Biochemist: The target is a VapC family toxin from a type II toxin-antitoxin system of Phyllobacteriaceae, and the binder is a nanobody, numbered sequentially along its chain.

Target: MAFVLDASVTAAWLLPDEESLLAEYVQDLLVRHHAAVPAVWWFEVRNTLLVAERRKHLSEDQTHFIQDSLASLPIVFDREPDERGLMEIARRNGLTVYDASYVELARRLALPLATLDKAMARAALKEQVDLVLNINP

Starting binder: DVQLVESGGGLVQAGGSLRLSCAASGFTFSSQNMYWGRQAPGKGREWVSGISFLGGTTYYADSVKGRFTISRDNAKNTLYLQMNNLKPEDTALYYCARLFGFNLDNAYWGQGTQVTVSS

Backbone model:
């Protein structure tokens, strides 16, 4: 387990005109490492695919390929979130419970967080959670 | 520099087989999803097949399912397309493409290799 994966990074893999050096670096990390996610990640990612399909950015066949590819990723789902810690992080940082779940998981596992969401990144640093940084040009 | 060099095209009779190769360099091949596309004369570019970077998941267009097989050799930085039971409608310029993630709009395309299937 090397890092916590925010859905914003996964969305950069899925959406047209979304490019990010961080998202590319995280894809490279997944060749050799596992990522941890809160349960909400699964729903956020599937919703992103469905919206893209409805907007005609993806065909149904492409959606199936992506769904199968995502299912093969080395992702470990968190099963026991700390409710007290979650609520404290959310309140302290002005986050939704959904966004706070990524920060809480990263803090509890002592793992860096990969995110493209600026508010989540600021919260992570305030909570003593390191960020995954893209150092590959 | 990213380079994708397709080979293995040619003239073949209907019902025949060809194996296309795509030699890749200038990027970490093993971390990229890879695709084959094709463009027939007078038509737009069509996606043919794709393979995920972990190698376990493949995509095929309905028109080629059961006849074409995509594979990759990460040790050789090479993508393959085995094409069996070829039909005249498979005549096209075949391209390999590197994709960042799953975003087809952000594909880097090779120059292509011509496949011509005669009746």
């Amino acid at each position: 387990m090397a890092f916590v994966l925010d859905a914003s990074v996964t969305a950069a893999w899925l959406l047209p005109d979304e490019e990010s050096l961080l998202a590319e670096y995280v894809q490279d990390l997944l060749v050799r490492h596992h990522a941890a996610v809160p349960a909400v990640w699964w729903f956020e990612v599937r919703n992103t695919l469905l919206v893209a399909e409805r907007r005609k950015h993806l065909s149904e066949d492409q959606t199936h390929f992506i769904q199968d590819s995502l299912a093969s990723l080395p992702i470990v789902f968190d099963r026991e979130p700390d409710e007290r810690g979650l609520m404290e992080i959310a309140r302290r940082n002005g986050l939704t419970v959904y966004d706070a779940s990524y920060v809480e998981l990263a803090r509890r596992l002592a793992l860096p967080l990969a995110t493209l969401d600026k508010a989540m990144a600021r919260a992570a640093l305030k909570e003593q959670v390191d960020l995954v940084l893209n150092i590959n040009p | 520099d990213v380079q994708l060099v397709e080979s293995g095209g040619g003239l073949v009779q209907a019902g025949g087989s060809l194996r296309l190769s795509c030699a890749a360099s200038g990027f970490t091949f093993s971390s990229q999803n890879m695709y084959w596309g094709r463009q027939a004369p007078g038509k737009g570019r069509e996606w043919v097949s794709g393979i995920s970077f972990l190698g376990g998941t493949t995509y095929y267009a309905d028109s080629v399912k059961g006849r074409f097989t995509i594979s990759r050799d990460n040790a050789k930085n090479t993508l393959y397309l085995q094409m069996n039971n070829l039909k005249p409608e498979d005549t096209a310029l075949y391209y390999c493409a590197r994709l960042f993630g799953f975003n087809l709009d952000n594909a880097y395309w090779g120059q292509g290799t011509q496949v011509t299937v005669s009746s």

What is the site like?

Structural biologist: It is mostly helical, with adjoining loops, and mixes hydrophobic target residues such as Trp13, Phe65 and Leu73 with acidic ones such as Glu24, Asp28 and Asp68. All structures and binding effects here are predictions, not measurements.

Biochemist: Where does the first step, G101S, stand against the starting baseline?

Structural biologist: Far behind, by prediction. Gly101 in CDR3 hydrogen-bonds through its backbone to target Gln27. The serine variant cannot be placed reliably, so I can only infer that a side chain crowds this spot or restricts the loop.

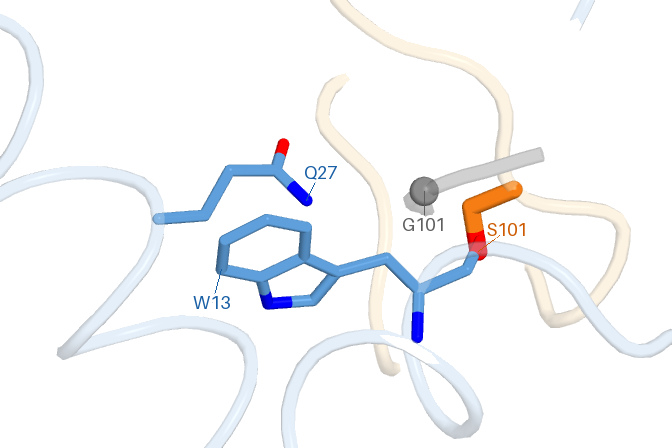
G101S beside target Trp13 and Gln27, with the old residue gray, the new one orange and target residues blue. Throughout, dashed lines are the polar contacts of just the one model drawn; the description keeps to bonds found in a majority of the models.

Biochemist: What do you anticipate from G101V with L104Q?

Structural biologist: A predicted decline. Valine adds bulk at the same glycine, while glutamine replaces a CDR3 leucine that only grazes target Gln62. No dependable pose emerges, and the two effects cannot be separated.

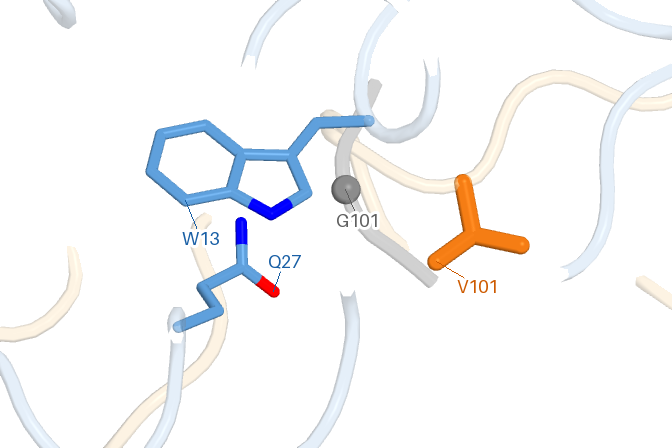
G101V with target Trp13 and Gln27.

Biochemist: Would F100K make a stronger or weaker binder?

Structural biologist: Weaker, as modelled. Phe100 in CDR3 rests against target Trp13, Ala23 and Glu24. Lysine probably cannot replace that broad aromatic surface despite the nearby acid, though its own contacts are uncertain.

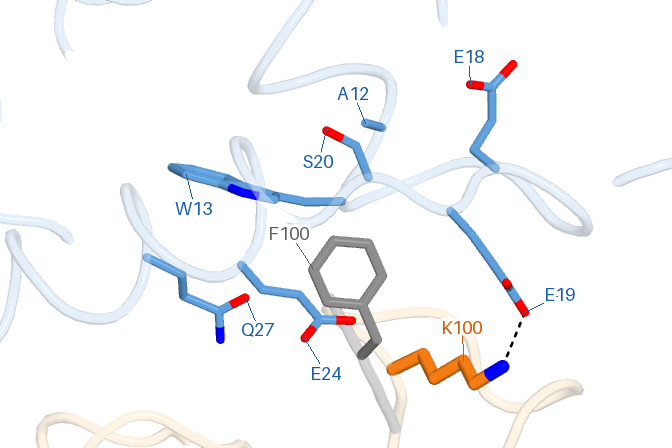
F100K near target Trp13, Glu19 and Glu24.

Biochemist: Say what I51F does to the interaction.

Structural biologist: Nothing notable is predicted. Either side chain at this CDR2 position merely brushes target Phe65, so the ring adds little and the baseline stays.

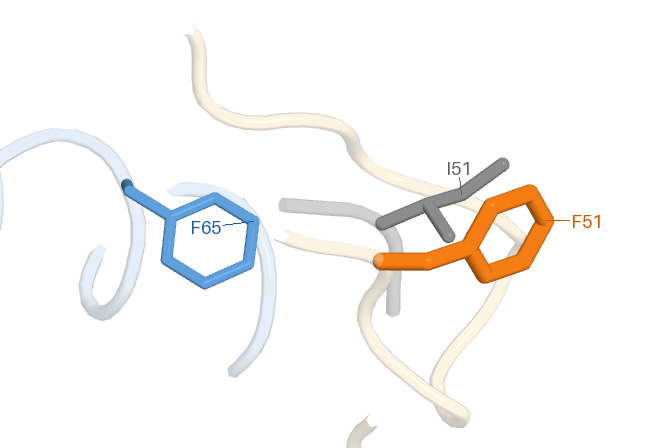
I51F beside target Phe65.

Biochemist: Where does S31T with F100K stand?

Structural biologist: Far behind in predicted binding, with no trustworthy placement. In the baseline, CDR1 Ser31 hydrogen-bonds to target Asp28 and, through its backbone, to Gln27. The drop exceeds that from replacing the binder's Phe100 alone, suggesting that threonine adds a cost.

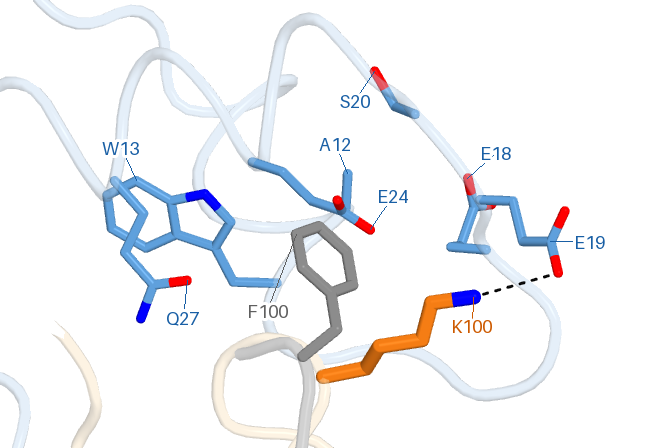
F100K with target Trp13, Glu24 and Gln27.

Biochemist: What outcome would you expect from L54I?

Structural biologist: A computed improvement. Leu54 in CDR2 contacts target Leu73, whereas isoleucine also reaches Ser72 and Pro74. Branching closer to the backbone seems to fit this patch better while keeping the side chain hydrophobic. This becomes the baseline.

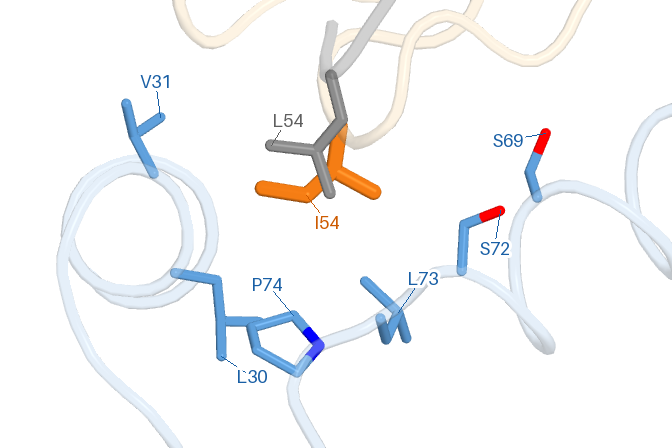
L54I near target Ser72, Leu73 and Pro74.

Biochemist: Is the binder stronger or weaker with T57V?

Structural biologist: Much stronger, by prediction. Thr57 in CDR2 lies against target Asp68 and Ser69 and hydrogen-bonds to Ser72. Valine trades the hydroxyl for a methyl, losing that bond but adding contact with target Phe65, so a nonpolar group apparently suits this spot better.

Elsewhere, binder Ile54 reaches target Leu30, binder Tyr59 meets target Gln62, and binder Lys65 forms a salt bridge with target Asp61. These may contribute too. The mutation is carried forward.

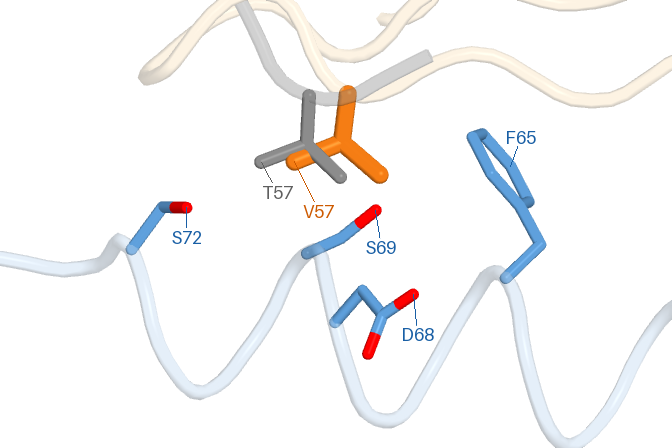
T57V among target Phe65, Asp68, Ser69 and Ser72.

Biochemist: What does S31T alone do to the interaction?

Structural biologist: It loosens it greatly in the model. Threonine keeps the backbone bond to target Gln27 and still touches Asp28, but loses the hydrogen bond to that acid. Its extra methyl may turn the hydroxyl away. Binder Ile54 also gives up packing against target Leu30 and Ser72, while gaining a backbone bond to the latter.

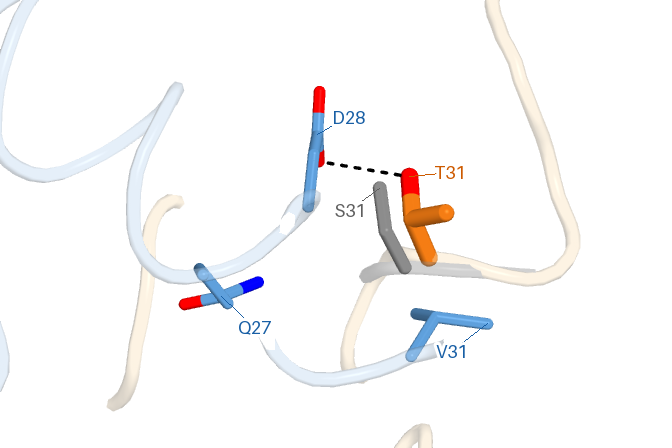
S31T with target Gln27, Asp28 and Val31.

Biochemist: And where does S31K stand?

Structural biologist: Far behind, as computed. Lysine might seem a natural partner for target Asp28, but it contacts Val31 instead, and the bonds to Gln27 and Asp28 disappear. Binder Asn106 also loses its bond to target Glu19. The long side chain probably does not fit where serine sits.

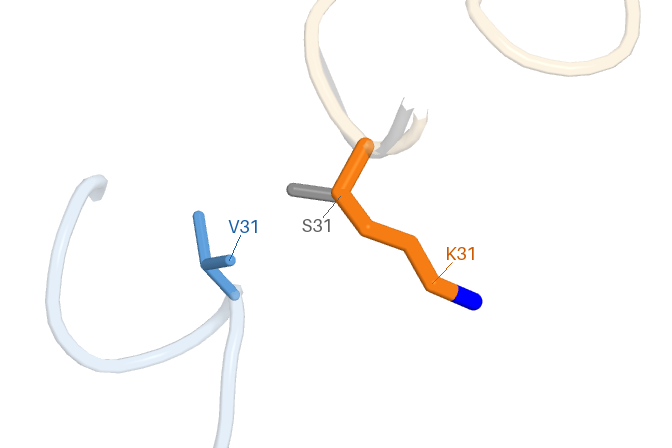
S31K by target Val31, with the old binder laid onto the new pose.

Biochemist: What would you anticipate from Y35K with G50W?

Structural biologist: A predicted improvement. Tyr35 in CDR1 touches target Phe65, while the lysine finds no lasting partner. In CDR2, Gly50 hardly reaches that ring, but tryptophan spreads across target Asp61, Gln62 and Phe65. Binder Tyr59 leaves target Asp61 for His64 and a hydrogen bond to Asp68. Both mutations enter the baseline, though this step cannot divide the credit.

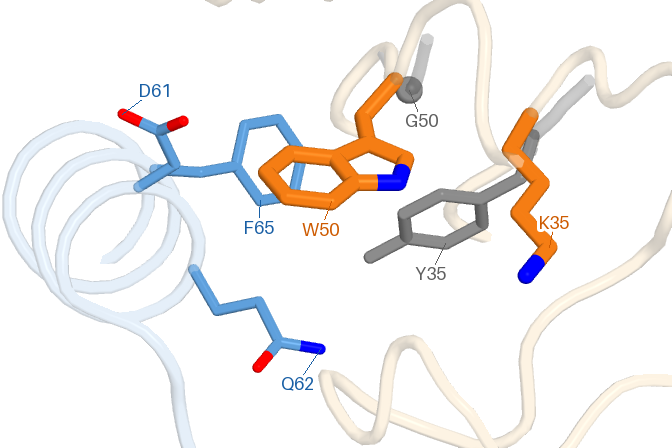
G50W and Y35K with target Asp61, Gln62 and Phe65.

Biochemist: Would W50G, keeping Lys35, be stronger or weaker?

Structural biologist: Weaker, the prediction says. The tryptophan's broad contact vanishes, and binder Tyr59 returns to target Asp61, losing His64 and Asp68. This isolates a contribution from the binder's Trp50, without showing whether its Lys35 helps.

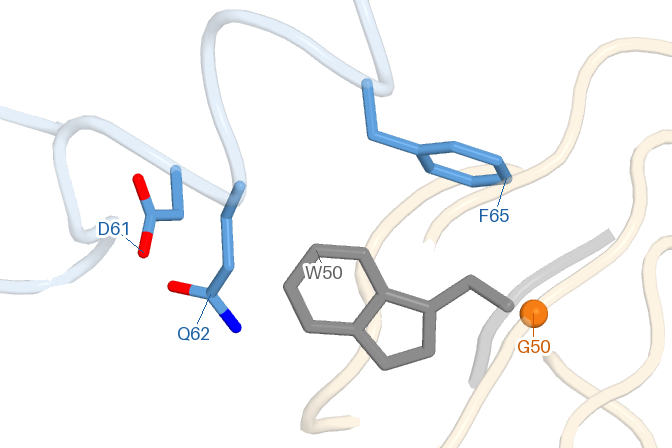
W50G with target Asp61, Gln62 and Phe65.

Biochemist: Say what R98K with L104H does.

Structural biologist: It is expected to loosen the interaction sharply. In the baseline's CDR3, Arg98 forms a salt bridge with target Glu24, and Leu104 lies against target Gln62 and Phe65. Lysine keeps the charge but changes the reach, and histidine is more polar than leucine. Either could matter, and the variant has no reliable pose to consult.

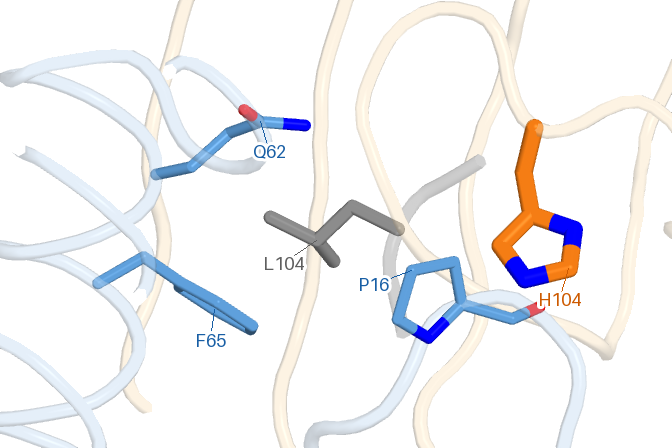
L104H near target Pro16, Gln62 and Phe65, with the variant laid onto the earlier design's pose.

Biochemist: How does S52T compare with the baseline?

Structural biologist: It falls behind in the prediction. Ser52 in CDR2 touches target Phe65, whereas threonine meets Ser69. Some contacts form nearby, but binder Trp50 loses target Asp61 and Gln62, and binder Val57 loses target Phe65. The added methyl seems to unsettle its neighbours.

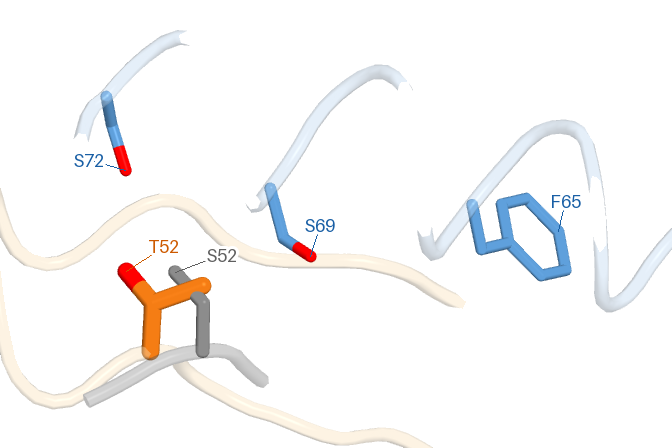
S52T with target Phe65, Ser69 and Ser72.

Biochemist: What outcome do you expect from G101I?

Structural biologist: A large computed decline. The glycine sits lightly by target Trp13 and Gln27, while isoleucine meets Leu14 and Leu58 in a shifted pose. Binder Arg98 loses its salt bridge, and binder Phe102 loses its backbone bond and packing with target Trp13. Together with the serine and valine variants, this suggests the loop needs glycine here.

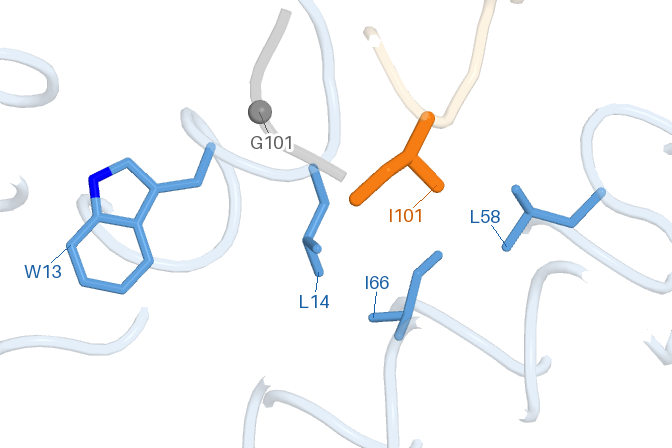
G101I near target Trp13, Leu14 and Leu58, with the old binder laid onto the new pose.

Biochemist: Would W50G with L104F be stronger or weaker?

Structural biologist: Weaker, as modelled. Phenylalanine keeps the leucine's contacts with target Gln62 and Phe65 and adds Ile66. However, the tryptophan's packing is gone, as are hydrogen bonds from binder Tyr59 and Asp105 to target Asp68 and Gln62, respectively. The result resembles W50G alone, so the new ring does not appear to compensate.

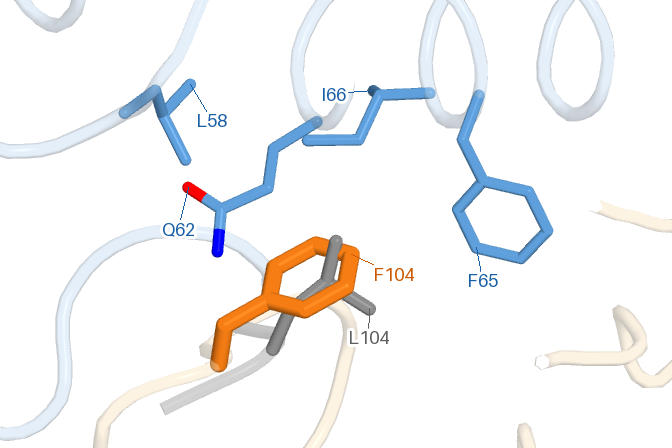
L104F among target Leu58, Gln62, Phe65 and Ile66.

Biochemist: Which design is best overall?

Structural biologist: The one carrying Y35K, G50W, L54I and T57V, which is predicted to bind far better than the start.

Its sequence is: DVQLVESGGGLVQAGGSLRLSCAASGFTFSSQNMKWGRQAPGKGREWVSWISFIGGVTYYADSVKGRFTISRDNAKNTLYLQMNNLKPEDTALYYCARLFGFNLDNAYWGQGTQVTVSS

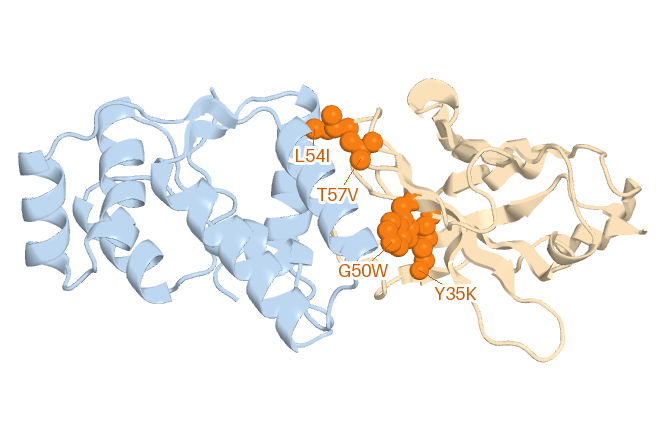
The final complex, with the target pale blue, the binder pale orange and side chains that differ from the start as orange spheres.

Biochemist: So what does this target want from a binder?

Structural biologist: The predictions favor nonpolar cover around target Phe65. The binder supplies it with a large aromatic Trp50, a compact Val57, Leu104 and Tyr59, which also hydrogen-bonds to target Asp68. Binder Phe53 covers target Val31 and Leu73. Isoleucine is preferred to leucine at binder position 54, although its contacts do not persist in the final model.

In CDR3, they favor keeping Arg98 paired with target Glu24, an aromatic Phe100 and a bare Gly101, with binder Phe102 and Asn103 bonding backbone to backbone with target Trp13.

They also favor small serines at binder positions 31 and 52, where even threonine is costly. The other changes to avoid, on these predictions, are lysine at 31 or 100, a side chain at 101 and the loss of Trp50.